# Nanobody substitutions at a hydrophobic site on a putative nucleotidyltransferase

A helical leucine, flanked by other nonpolar side chains, marked the centre of the site on the target, a putative nucleotidyltransferase. The binder was a nanobody (VHH). All structures and effects on binding were computed, not measured.

Target sequence: MQEKNRIYRARKALDNIVNRLEQDYDPEQIILFGSYAYGNPTEESDLDLLIVKDTAEPVLARWTRVRKLVSDLRKGIAFSPVIITPSELKNRLEKRDPFFEEIIRRGKKLYVRQGIKPA

Starting nanobody: QVQLQESGGGLVQPGGSLRLSCAASGFTVNEHPMYWVRQAPEKGLEWVSTINSGGGTTYYKDSVKGRFTVSRDNAKNTLYLQMNSLKPEDAAQYYCARLPEYSPGYRLEIYRGQGTQVTVSS

Predicted complex (target, then binder):
Amino acid sequence: MQEKNRIYRARKALDNIVNRLEQDYDPEQIILFGSYAYGNPTEESDLDLLIVKDTAEPVLARWTRVRKLVSDLRKGIAFSPVIITPSELKNRLEKRDPFFEEIIRRGKKLYVRQGIKPA
Amino acid sequence: QVQLQESGGGLVQPGGSLRLSCAASGFTVNEHPMYWVRQAPEKGLEWVSTINSGGGTTYYKDSVKGRFTVSRDNAKNTLYLQMNSLKPEDAAQYYCARLPEYSPGYRLEIYRGQGTQVTVSS
């Protein structure tokens, strides 16, 4: 019962976060991974998003920007974004990075910008 | 053990200057991208500046560009942030930071110290 309420709140927060990022960050893709995508989320589980964005910002700059953009929408749910450029993602997949391969294989695409080729 | 210790904060008037220092141990600052971040009360962590490894390409948040300069002294293994033309909105706890070598495939972990307070009185 308590876990179902947490999961409902997390999925509602997720919808709001995806909408905010689409409008205010303009990523190429947003992919849900981890327990909310293909596992059994618990009260302590994070919302795990892979965000593909063509940006010149350093990694920590991307991370703080994204977290600030959605801070009011989290409602106490832990949010763990991974922000990667299209070229960085391509390089990881060419090198068979198991973390990114699993996300692409098992993740749920929540947003894809019109006209963008899938990774 | 990665350790970072910030210093050099204080009280300054608008338009004033401060130089923050970040002494590092357990790693060589020249071998990693190094970050300055800040946090004001009831606000999230905010990126300020980056200096990349090796050649030291620098990046700045737009609102501090032209006013702040990041640098490092490899002999002292120390990172600096020169802050000029300070404004009230720059008031925050400032941290130097390093990311783990092994990222972004994991929850982002940020190595940072206890920070140093910058106060700008109007």

Numbering is sequential along each chain and follows no antibody scheme. Initially, binder Y35, V37, L99 and I110 surrounded that leucine, target L60, while binder Y35, W47, T50 and Y59 enclosed target P58. Each variant was made from, and compared with, the best design so far.

## 1. L108V

L108V shortened a CDR3 side chain that rested against target W63. It was predicted to be beneficial and was kept. Valine retained the contact, so the contacts alone did not explain the gain.

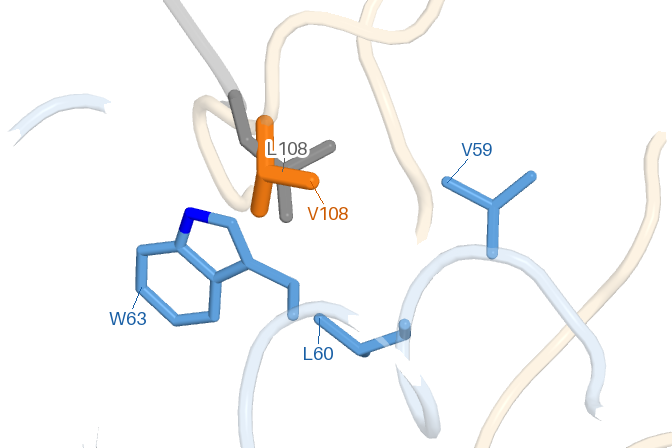
L108V beside target V59, L60 and W63, with the old side chain gray, the new one orange and target residues blue. Each close-up shows one of several predicted models, with close polar atoms joined by dashes; the text goes by what most predictions agree on, which may be fewer bonds.

## 2. S53A+P104G

Neither S53 in CDR2 nor P104 in CDR3 touched the target consistently. With S53A+P104G, computed binding went up, and both were carried forward. G104 grazed target R92 and D97, and binder S103 now lay against target F99. Glycine may have let the loop settle closer, although neither substitution was tested alone.

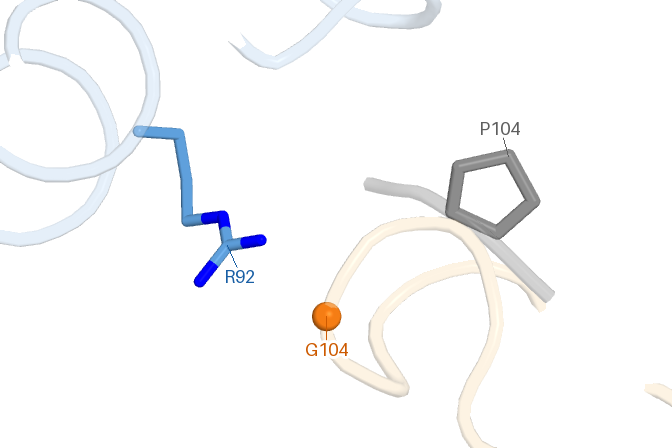
P104G near target R92, with the old binder overlaid on the new pose.

## 3. N52E+S103H

N52E+S103H altered a CDR2 asparagine with no stable contact and the CDR3 serine beside target F99. The pair was predicted to be highly deleterious and was dropped. The nanobody could not be placed reliably, leaving the cause unresolved.

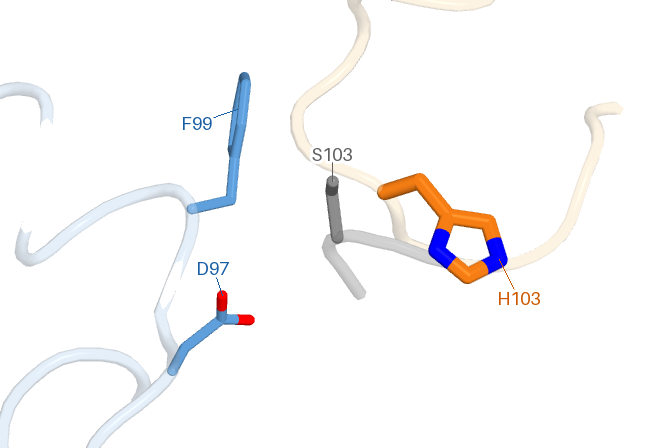
S103H overlaid on the earlier pose, with target D97 and F99.

## 4. E31D+S103H

E31D+S103H combined the same replacement beside target F99 with one at a non-contacting CDR1 position. This variant ranked far lower and had no dependable pose. Histidine, common to both losses, was the likelier cause, though it was never isolated.

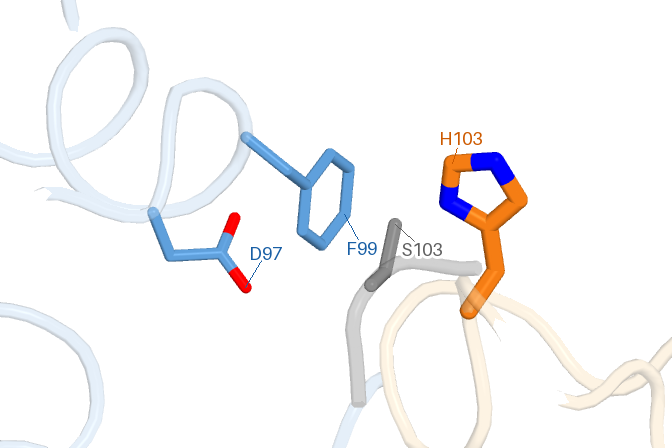
S103H and target D97 and F99, with the variant overlaid on the earlier pose.

## 5. N30I+P100S

N30I+P100S changed residues in CDR1 and CDR3 that lacked steady target contacts. Computed binding rose sharply, making this the best design so far. Neither new residue engaged the target, but binder Y35 regained a contact with target P58, and binder V108 lost one it had acquired with target L60. The effect was probably indirect, perhaps a relaxation of CDR3 once proline was removed.

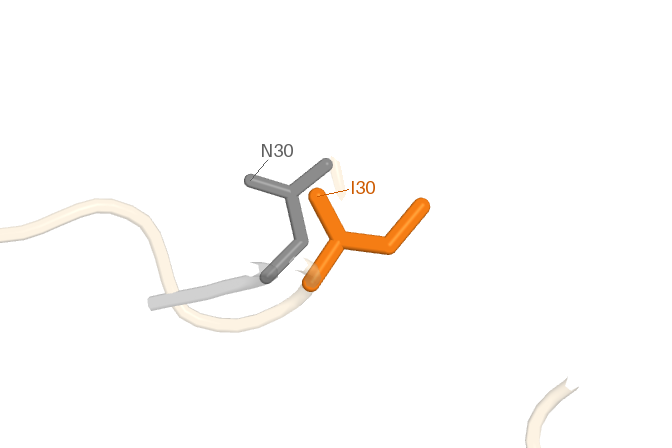
N30I, with no target residue near enough to draw.

## 6. Y59M+I110P

Y59M+I110P replaced a CDR2 tyrosine lying against target P58 and a CDR3 isoleucine spanning target L60 and W63. The combination was predicted to be severely damaging. No reliable pose emerged. Losing the aromatic ring against the target's proline, constraining the CDR3 backbone, or both could have been responsible.

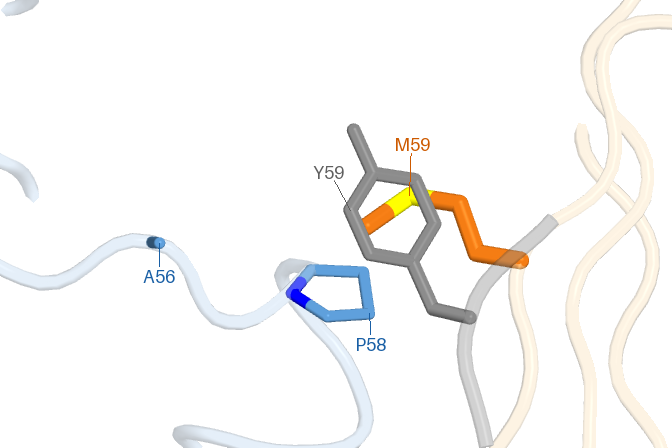
Y59M with target A56 and P58.

## 7. L99M

L99M exchanged the CDR3 leucine that met target V59 and L60. Computed binding fell steeply. Methionine reached the same residues, but binder Y35 lost target P58. The branched shape of leucine probably suited this spot better than a longer, more flexible chain.

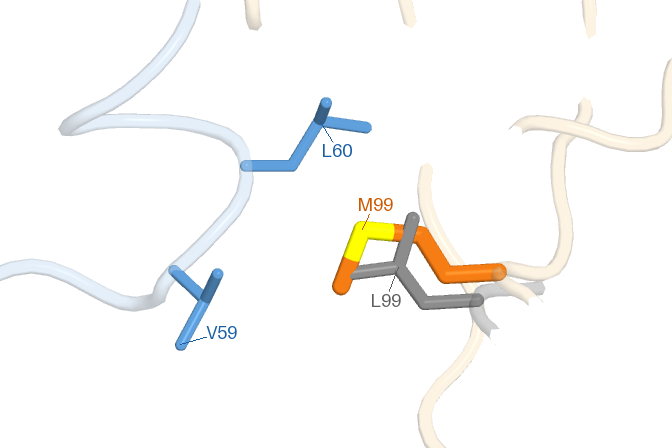
L99M with target V59 and L60.

## 8. S103Y+G105F

S103Y+G105F put aromatic rings into CDR3, where S103 contacted target F99 and G105 brushed target V59. The variant ranked much lower. Y103 held no steady contact, and F105 still only skimmed V59. The added bulk bought no packing and may have distorted the loop.

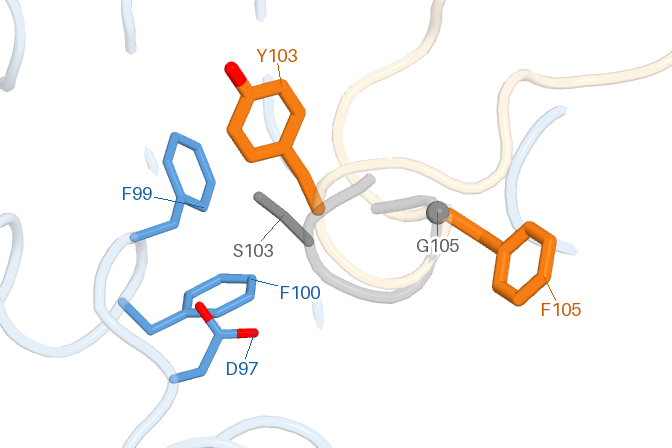
S103Y+G105F with target D97, F99 and F100.

## 9. E31D+S103G

E31D+S103G shortened the non-contacting CDR1 glutamate and removed the side chain next to target F99. The result was predicted to be neutral and was not adopted. G103 lightly touched target D97, F99 and F100, suggesting that the serine side chain was dispensable. Tolerance of E31D also strengthened the case against histidine in variant 4.

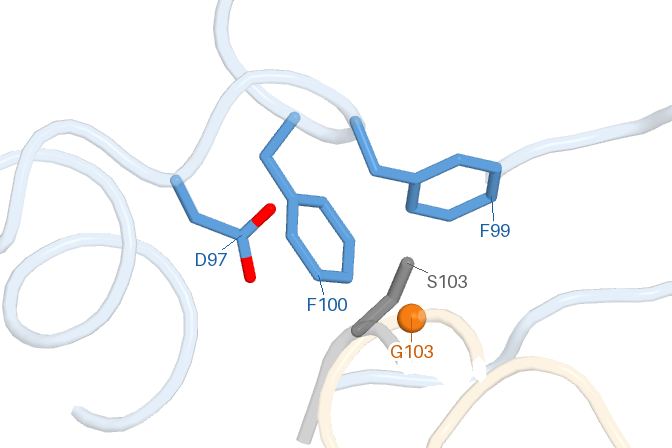
S103G with target D97, F99 and F100.

## 10. S103G+G104D

S103G+G104D changed the serine against target F99 and the glycine grazing target R92 and D97. It was predicted to be very harmful. G103 had no stable contact, and D104 only brushed R92. Since S103G had been tolerated, aspartate was the probable cause, through reduced backbone freedom or repulsion from target D97.

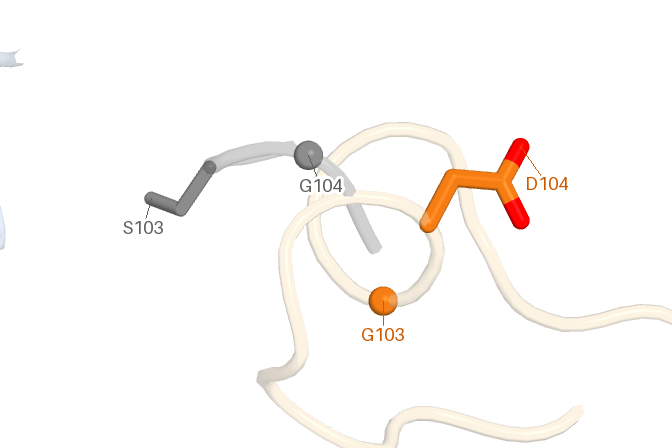
S103G+G104D, with the old binder overlaid on the new pose and no target residue near enough to draw.

## 11. Y106F+R107I

Y106F+R107I altered the CDR3 tyrosine nestled among target V59, I84, E88, R92 and F100, and the arginine against target F99. The pair was predicted to be harmless, with no gain, and was not kept. Both residues preserved those contacts, while binder S103 added a hydrogen bond to target D97 and packing against F100. Apparently neither the hydroxyl nor the positive charge was essential.

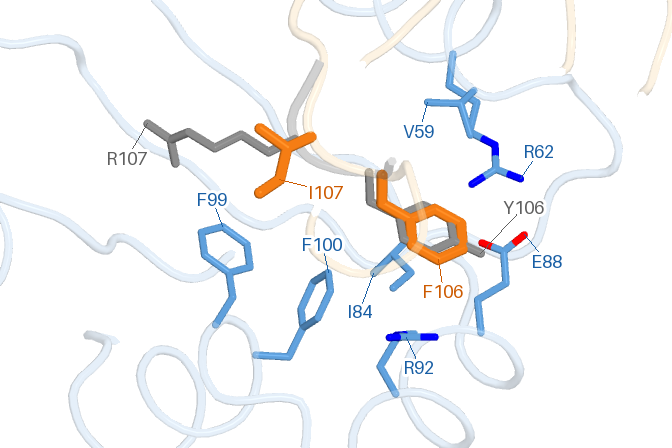
Y106F+R107I with target V59, R62, I84, E88, R92, F99 and F100.

## 12. I30N+E31D

I30N+E31D restored the original CDR1 asparagine and shortened its neighbour, at positions without steady contacts. Computed binding stayed about level, and the best design so far was unchanged. Neither new residue engaged the target. The harmless reversion implied that P100S had supplied most of the gain in variant 5.

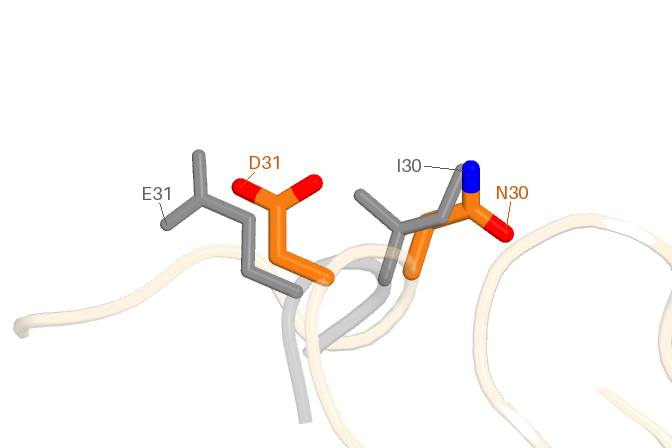
I30N+E31D, with no target residue near enough to draw.

## 13. A97P+S103P

A97P+S103P placed prolines in CDR3, where binder A97 grazed target L60 and S103 met target F99. This was predicted to be strongly deleterious. Both contacts persisted, and binder V108 gained target L60, but binder Y35 lost target P58 and binder I110 lost target L60 and W63. One or both prolines probably reshaped the loop at the expense of packing elsewhere.

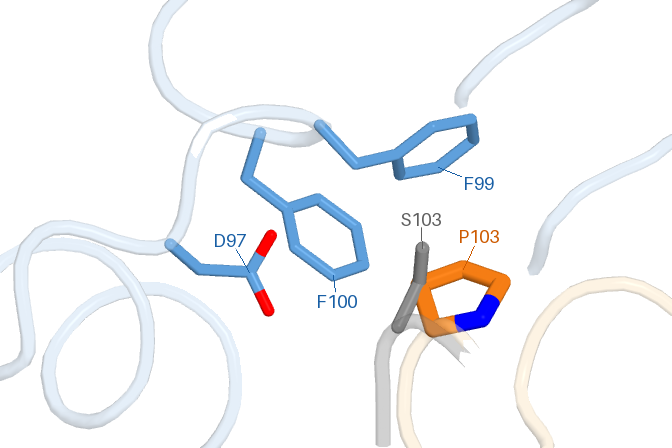
S103P with target D97, F99 and F100.

## 14. Y106F+R107D

Y106F+R107D again replaced the tyrosine beside target I84 and the arginine against target F99. Computed binding went down markedly. F106 lost target R92, while D107 left F99 and only skimmed target V82. Comparison with variant 11 implicated aspartate, whose short, charged side chain presumably could not cover an aromatic surface as arginine or isoleucine did.

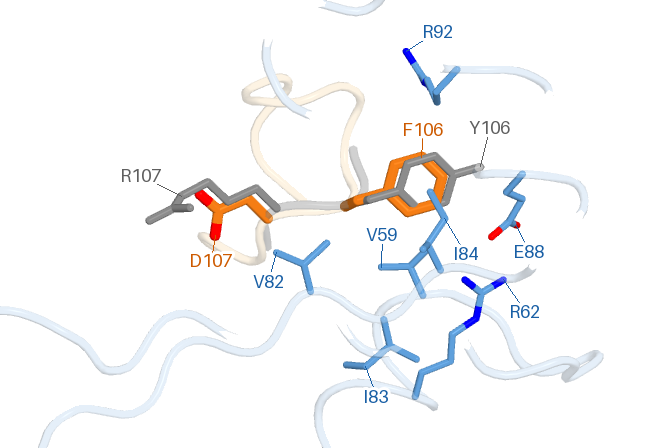
Y106F+R107D with target V59, R62, V82, I83, I84, E88 and R92.

## 15. Y102D+S103Y

Y102D+S103Y changed a CDR3 tyrosine with no stable contact and the serine beside target F99. The variant was predicted to be tolerated, ranking about the same, and was not retained. D102 stayed free of the target, and Y103 lay against F99. Position 103 could therefore accept a ring in this context, which cast suspicion on G105F in variant 8.

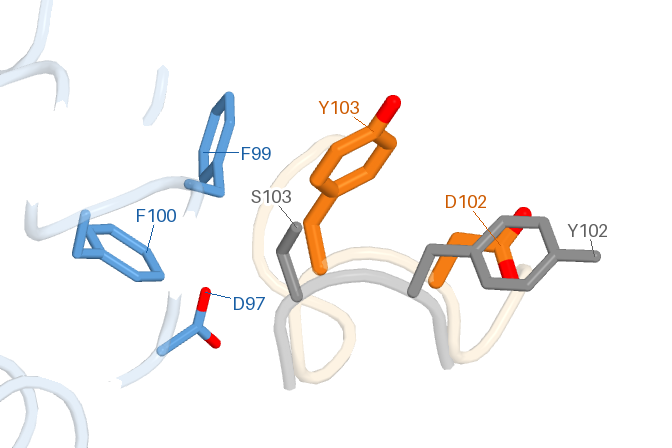
Y102D+S103Y with target D97, F99 and F100.

## 16. Y35V

Y35V shrank the CDR1 residue bridging target P58 and L60. This single substitution was predicted to be highly damaging, and no trustworthy pose was obtained. Valine was probably too short to replace the broad nonpolar face of the ring.

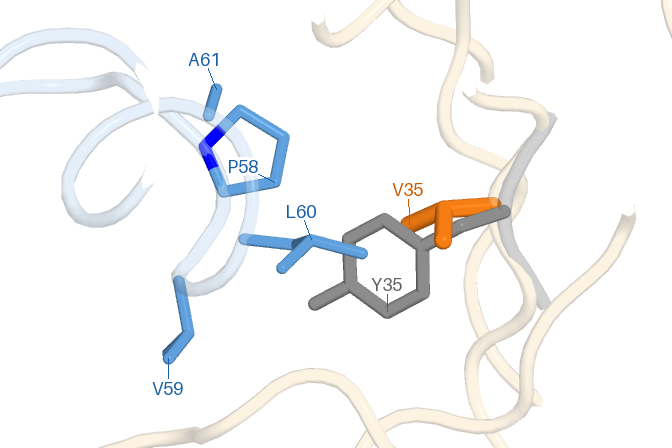
Y35V overlaid on the earlier pose, with target P58, V59, L60 and A61.

## 17. Y106L+R107H

Y106L+R107H replaced the ring among target V59, I84, E88, R92 and F100, and the arginine on target F99. The variant ranked far lower. The pose moved: L106 had no steady contact, H107 only brushed target D46 and S80, and binder W47 and S103 lost target T64 and F99, respectively. Loss of an aromatic anchor was a plausible cause, although histidine may have contributed.

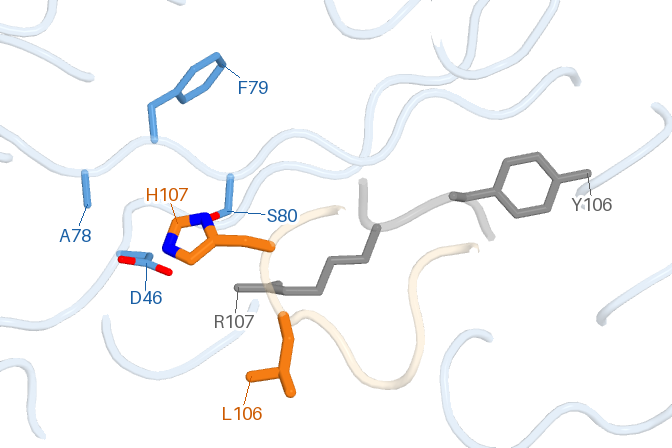
Y106L+R107H with target D46, A78, F79 and S80, and the old binder overlaid on the new pose.

## The final design and what the target wants

Variant 5 was the best overall. It carried N30I+S53A+P100S+P104G+L108V, ranked far higher than the starting nanobody and had a confidently predicted interface.

Final sequence: QVQLQESGGGLVQPGGSLRLSCAASGFTVIEHPMYWVRQAPEKGLEWVSTINAGGGTTYYKDSVKGRFTVSRDNAKNTLYLQMNSLKPEDAAQYYCARLSEYSGGYRVEIYRGQGTQVTVSS

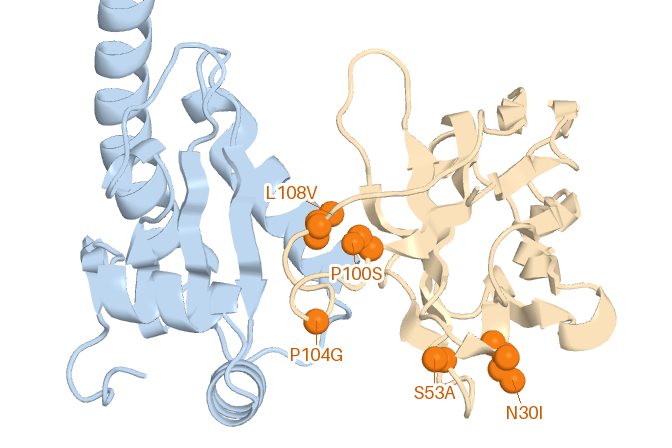
The final complex, with the target pale blue, the binder pale orange and side chains that differ from the start as orange spheres.

The predictions favored close nonpolar packing around target P58, V59, L60 and W63. On the binder, this meant tyrosine over valine at 35, leucine over methionine at 99 and valine over leucine at 108. Binder V37, W47, T50, Y59 and I110 completed that surface but were not tested individually.

At the neighbouring patch around target I84, F99 and F100, the predictions favored an aromatic ring at binder position 106 and a side chain with a substantial aliphatic portion, arginine or isoleucine, at 107. Serine at 100 and glycine at 104 appeared to help CDR3 adopt a suitable shape, while 103 accepted glycine or tyrosine in some combinations.

The clearest substitutions to avoid were Y35V, L99M and R107D. Evidence from paired substitutions also argued, less firmly, against new CDR3 prolines, histidine at 103, aspartate at 104, a bulky ring at 105 and leucine at 106.